# Minibinder edits against CBS from Stigmatella

The target is CBS from Stigmatella.

Target sequence: MKLSMVMNRDVTSIRPDQTLTDAAKHMRQQGFGLLPVCHVQKMIGLLTDRDIVFQAIAERLDPQQTPVSDILSEGPPRYAFEDDELATAARLMTEHGLPRLPVLDRHQNLVGMVSLKDVSREEPAMPSRTDTSLEELLAAPH

Starting binder sequence: MRERAERALEEFEEAQGEEFDREPLLYYVYIFLEALPNGDMPPDERERWYEAFDRAAEVLEKQ

Predicted complex (target, then binder):
Amino acid sequence: MKLSMVMNRDVTSIRPDQTLTDAAKHMRQQGFGLLPVCHVQKMIGLLTDRDIVFQAIAERLDPQQTPVSDILSEGPPRYAFEDDELATAARLMTEHGLPRLPVLDRHQNLVGMVSLKDVSREEPAMPSRTDTSLEELLAAPH
Amino acid sequence: MRERAERALEEFEEAQGEEFDREPLLYYVYIFLEALPNGDMPPDERERWYEAFDRAAEVLEKQ
């Protein structure tokens, strides 16, 4: 099953030249602390409420004068493609401890977001450390 | 509004461990970032906010 079939298409993003105050407002309005940073629809980074704490508040930066671009991580942002399988997205989210993951098209446009909860609900064969196949084996007649 | 920020600070100062989960942290970040630029916050209250965030950052690094 592809991500495009389950992803939330109603995604808020922020521009890199907007302020940290603007970012916090968007996070508050959407109800979670992860915000894609986009330039002309193309995602160039991710901002979290933890990033604001560690990179701005701890450094005593003025949030009304600090653009998002000043505190973005330098590494590539984590994402999945809309034509990726649910299992691929779930693996990335689990490996990196991310409850949510942005979804891009092949032109790097932000097209959606998924949560680990939604991916787990829609993919019953998702990799798990539980013995689901053992339970299925035990139910099989011998 | 001023009383809400002061009450939020007291709650944040008492928060420990799991209370710094993603959702509660966002609330304190928003309240602080909204109140800080207005200049209404007494200097001693601002220092208390910074100390609370420094403590939260230490807890989050351990997780």

All structures and outcomes here are computed predictions, and none has been measured.

## Y to F at position 30 and F to R at position 53

This mutant pairs Y to F at position 30 with F to R at position 53, and is predicted to bind much worse. In the parent sequence, Y30 lies against target K25 and R28, and F53 against target V53 and I57; the mutant has no reliable placement. A charge on that hydrophobic patch is a likely cost, though neither edit is tested alone.

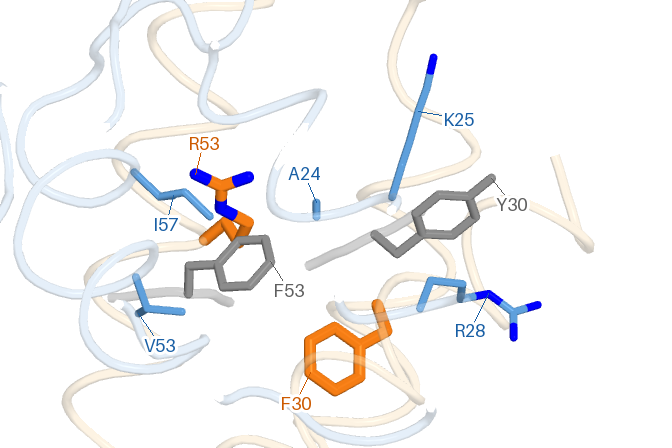
Y to F at position 30 and F to R at position 53, laid onto the parent pose, with old side chains gray, new ones orange, and target A24, K25, R28, V53 and I57 blue. Throughout, dashed lines are the polar contacts of just the one model drawn; the text follows the consensus of the predictions, so the two can differ.

## L to I at position 36

L to I at position 36 is predicted to weaken binding. Binder L36 rests on target P63, whereas the mutant cannot be placed with confidence. Isoleucine branches nearer the backbone, which may suit this helical site less well.

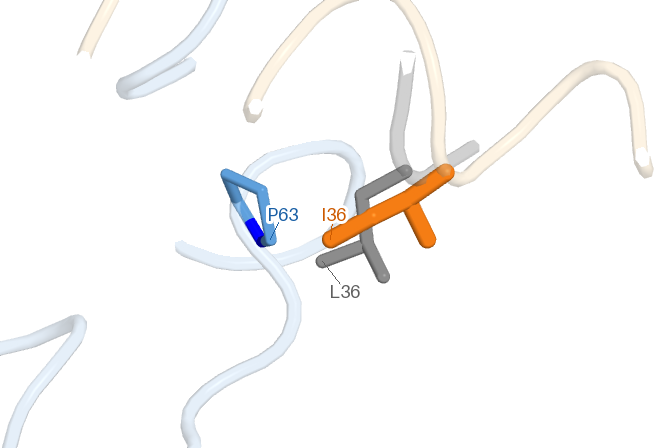
L to I at position 36, beside target P63.

## L to F at position 33

L to F at position 33 is predicted to boost binding greatly, and this mutant becomes the parent sequence. Binder L33 touches target I57 and P63; F33 keeps both and also reaches target L20, A24 and I52. The ring appears to fill a hydrophobic pocket that leucine leaves partly empty. Elsewhere, binder L25 meets target D49, and binder L60 gains a backbone hydrogen bond with target R50.

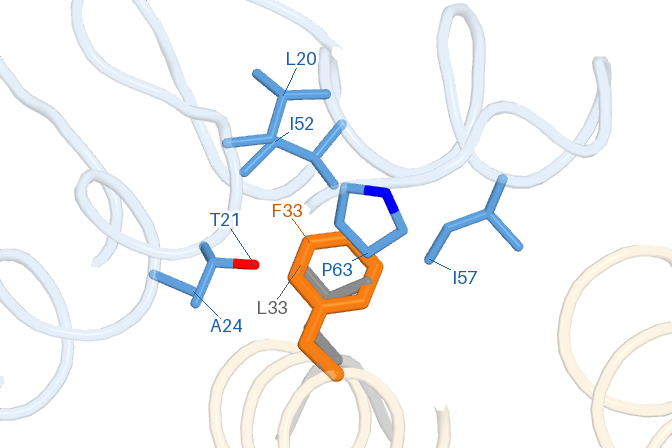
L to F at position 33, among target L20, A24, I52, I57 and P63.

## L to K at position 25

L to K at position 25 is predicted to be very harmful. Binder L25 sits against target D49 and V53, and with lysine no dependable pose emerges. Despite the nearby acid, the site probably favors compact nonpolar packing over a flexible, charged side chain.

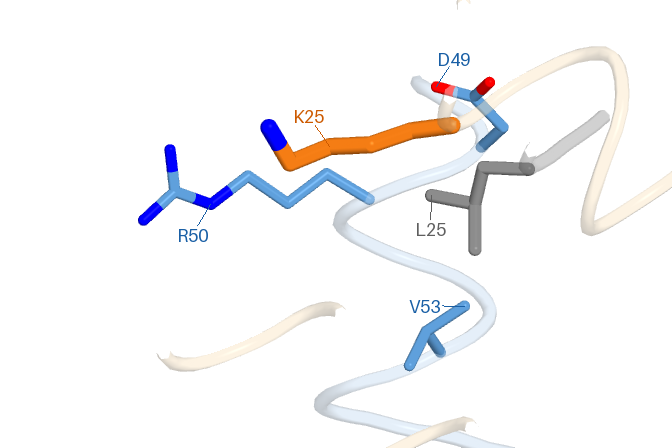
L to K at position 25, laid onto the parent pose near target D49, R50 and V53.

## V to I at position 29

V to I at position 29 is predicted to strengthen binding and is carried forward. Binder V29 only grazes target A24, I52, V53 and I57, while I29 settles against I52, suggesting that the added carbon closes a gap. Binder L26 gains target G31 and G33, and binder Y27 gains target R28, although binder L25 loses target D49 and binder F53 loses target V53.

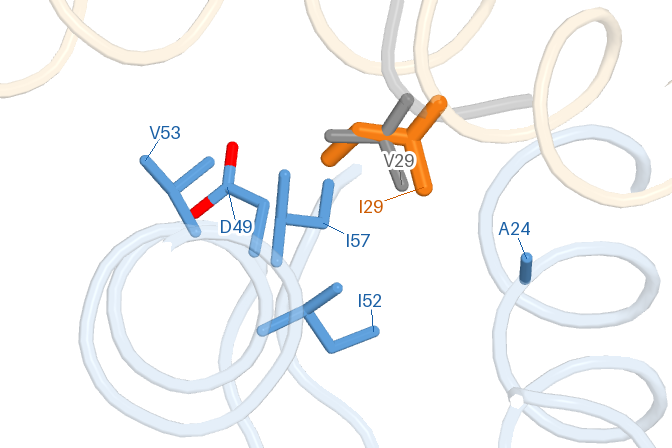
V to I at position 29, among target A24, D49, I52, V53 and I57.

## R to K at position 46

R to K at position 46 is predicted to leave binding about the same, so the parent sequence stands. Neither side chain holds a lasting contact with the target, and both are positive, which probably explains the indifference.

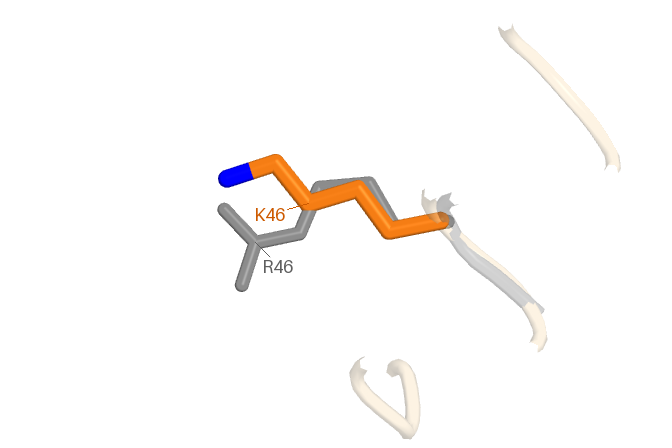
R to K at position 46, with no target residue close enough to draw.

## Y to F at position 28 and E to R at position 61

Together, Y to F at position 28 and E to R at position 61 are predicted to be helpful, and both are kept. Position 28 has no steady target contact either way, and binder R61 lies on target F54 as E61 does. In the binder's loop, E19 and F20 now meet target P99, and F20 also meets target R100. Binder L25 loses target V53, and binder E34 loses a salt bridge to target K25. The loop contacts may explain the gain, but neither edit can be credited alone.

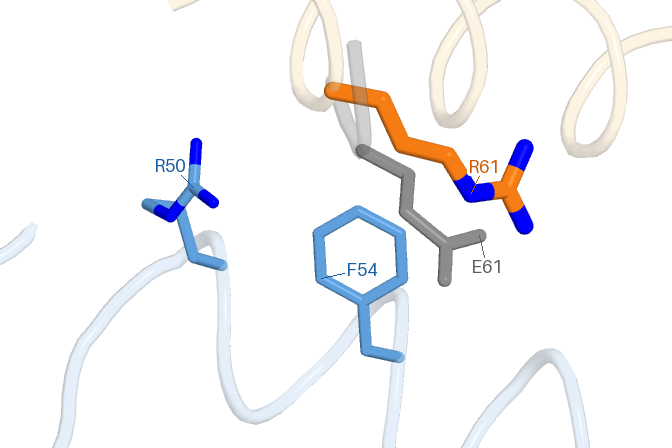
E to R at position 61, near target R50 and F54.

## E to V at position 34

With E to V at position 34, the mutant is predicted to bind worse. Binder E34 only brushes target T21, while valine leans on target K25. That contact seems not to repay the losses elsewhere: binder F20 leaves target R100, and binder L36 leaves target P63.

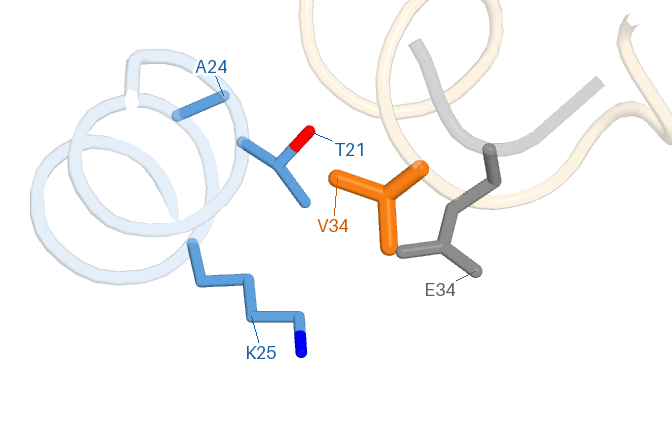
E to V at position 34, near target T21, A24 and K25.

## E to D at position 19

E to D at position 19 is predicted to diminish binding. Binder E19 rests on target P99, but the shorter aspartate finds no steady partner. Binder F20 also loses target P99 and R100, and binder E23 loses target G31, though binder L25 and E34 regain target V53 and K25, respectively. Since the charge is unchanged, reach probably matters for seating this loop.

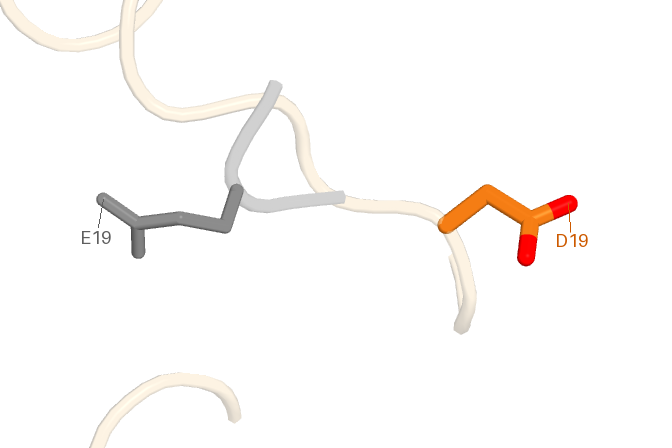
E to D at position 19, with the old binder laid onto the new pose and no target residue close enough to draw.

## L to F at position 26 and Y to Q at position 50

Combining L to F at position 26 with Y to Q at position 50 is predicted to weaken binding sharply. Binder F26 keeps leucine's contacts with target M27, R28, G31, F32, G33 and D49, adding a backbone hydrogen bond with D49. Binder Q50 still touches target R60, but trades tyrosine's packing against target I57 for a hydrogen bond to its backbone.

The pose shifts, bringing binder I29 onto target D49 and V53 while costing loop contacts and the hydrogen bond between binder L60 and target R50. This displacement may outweigh the new bonds, and either edit could cause it.

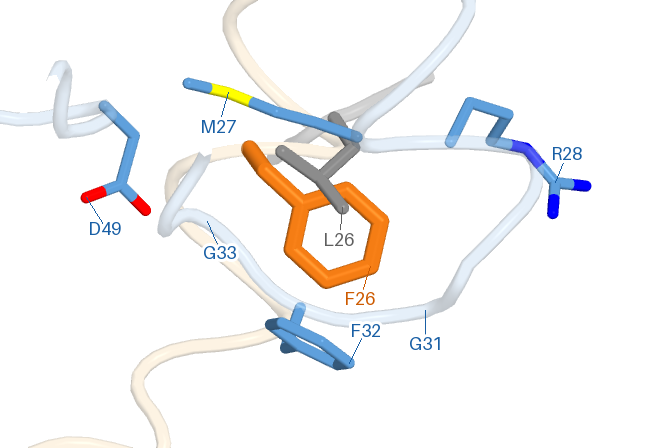
L to F at position 26, among target M27, R28, G31, F32, G33 and D49.

## Y to W at position 50

The mutant with Y to W at position 50 is predicted to bind far worse. Binder Y50 lies on target I57 and R60, whereas tryptophan lies on target A56 and R60. Binder I29 and F53 pick up target V53, but binder F20, I29 and F32 lose target R100, I52 and I57, respectively. The larger ring apparently disturbs the surrounding fit.

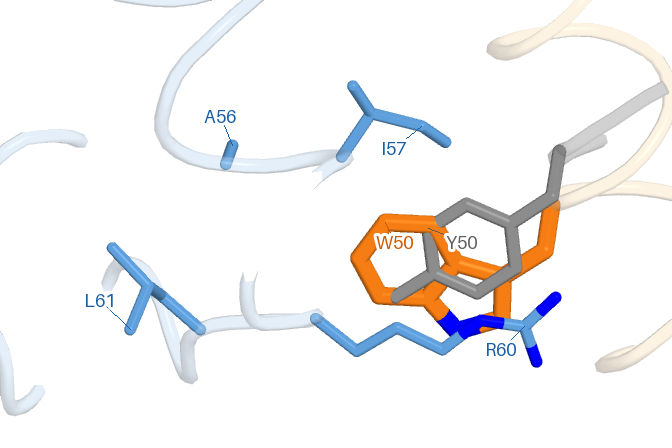
Y to W at position 50, near target A56, I57, R60 and L61.

## Y to Q at position 27

Y to Q at position 27 is predicted to be harmful. Binder Y27 lies against target R28, which glutamine hardly reaches. A flat aromatic ring plausibly gives arginine a better surface to rest on.

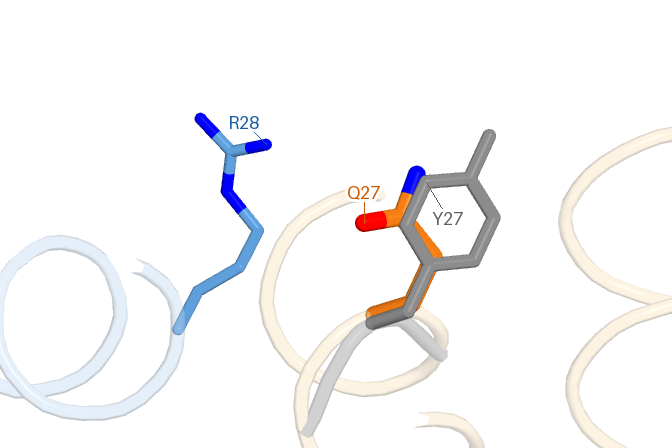
Y to Q at position 27, beside target R28.

## E to R at position 23 and E to D at position 47

E to R at position 23 and E to D at position 47 are jointly predicted to diminish binding. Binder position 23 touches target G31 either way. The shorter D47 loses the salt bridge that binder E47 makes with target R60, and binder F20 leaves target R100. The broken bridge is a plausible cause, but the edits are not separated.

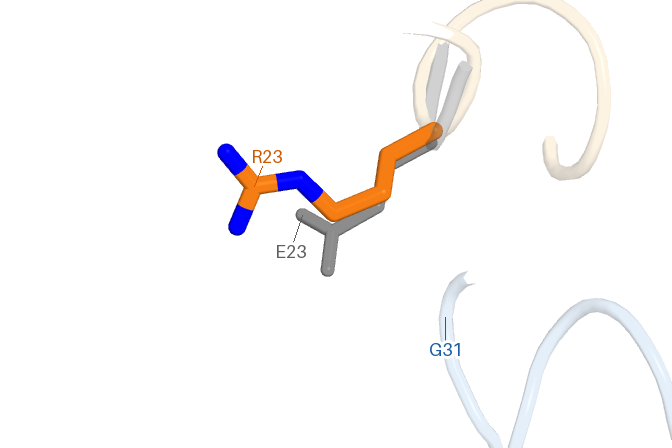
E to R at position 23, beside target G31.

## L to M at position 25 and Y to E at position 50

A mutant carrying L to M at position 25 and Y to E at position 50 is predicted to bind much worse. In the parent sequence, L25 meets target D49 and Y50 covers target I57 and R60; the mutant's placement is uncertain. Losing the ring over I57 may be costly, although methionine could contribute too.

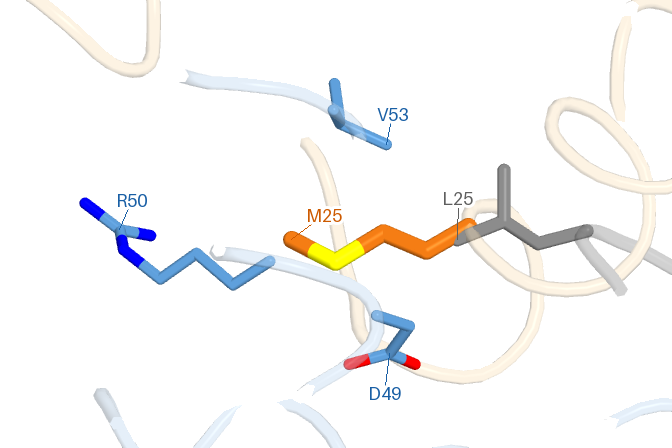
L to M at position 25, near target D49, R50 and V53.

## L to F at position 60

L to F at position 60 is predicted to diminish binding severely. Binder L60 nestles against target R50, V53 and F54, with a backbone hydrogen bond to R50. Phenylalanine loses V53 and that bond. The pose shifts, parting binder F20 from target P99 and R100 and binder E47 from target R60. The ring is probably too bulky here.

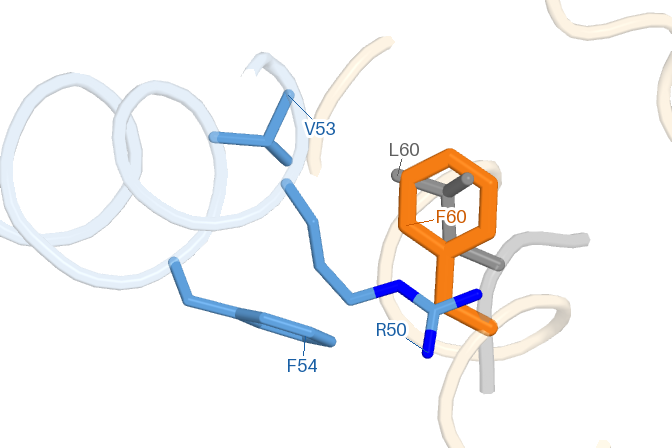
L to F at position 60, near target R50, V53 and F54.

## A to V at position 57

A to V at position 57 is predicted to be very harmful. Binder A57 touches target F54; valine adds target V53, as does binder I29. However, the binder's loop comes off target P99 and R100. Extra bulk in this close spot may lever the loop away.

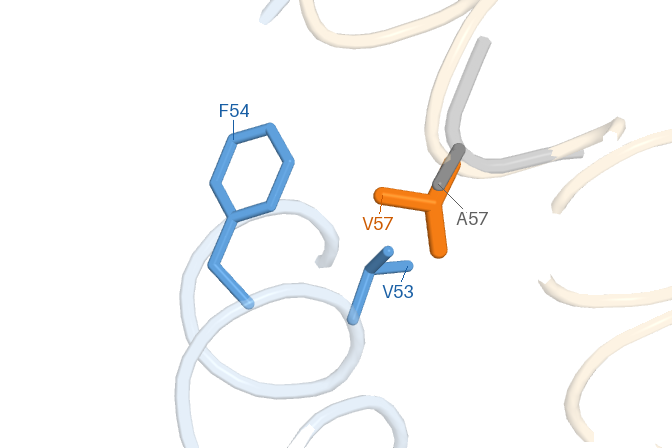
A to V at position 57, beside target V53 and F54.

## P to E at position 37

P to E at position 37 is predicted to strengthen binding and is kept. Both side chains lie against target Q64, so the contacts do not explain the gain. Glutamate may simply suit the binder's second helix better than proline.

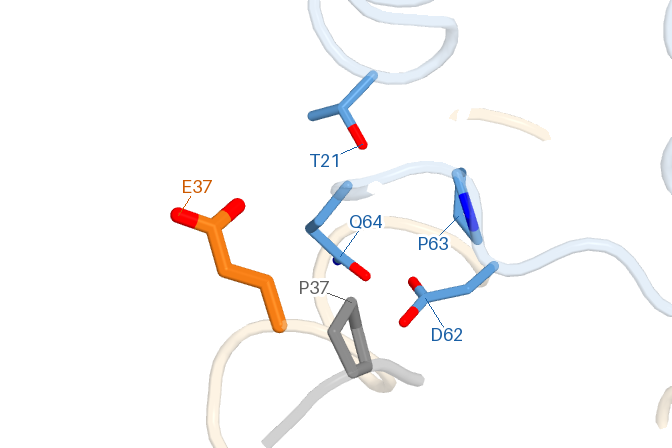
P to E at position 37, near target T21, D62, P63 and Q64.

## The combined edits

The best design is predicted to bind far better than the start. It carries L to F at position 33, V to I at position 29, Y to F at position 28, E to R at position 61 and P to E at position 37.

Final binder sequence: MRERAERALEEFEEAQGEEFDREPLLYFIYIFFEALENGDMPPDERERWYEAFDRAAEVLRKQ

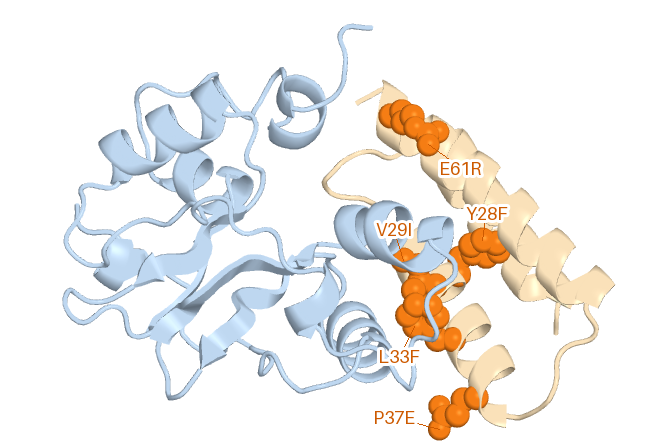
The final complex, with the target pale blue, the binder pale orange and side chains that differ from the start as orange spheres.

## What this target wants

The predictions favor a closely fitted hydrophobic face on the binder's second helix: aromatic F33 among target L20, A24, I52, I57 and P63, with I29 alongside. They also favor leucine at binder positions 25 and 36, tyrosine at 27 and glutamate over proline at 37. Binder L26 and Y30 extend this face, though neither is tested alone.

On the third helix, they favor tyrosine at 50 over target I57 and R60, with small A57 and aliphatic L60 against target F54. Glutamate's reach appears useful at binder position 19, and possibly at 47.

The predictions argue against extra bulk at binder positions 50, 57 and 60, lysine at 25 and valine at 34. Many poorer mutants separate binder F20 from target R100, so a new local contact is best avoided when it comes at the loop's expense.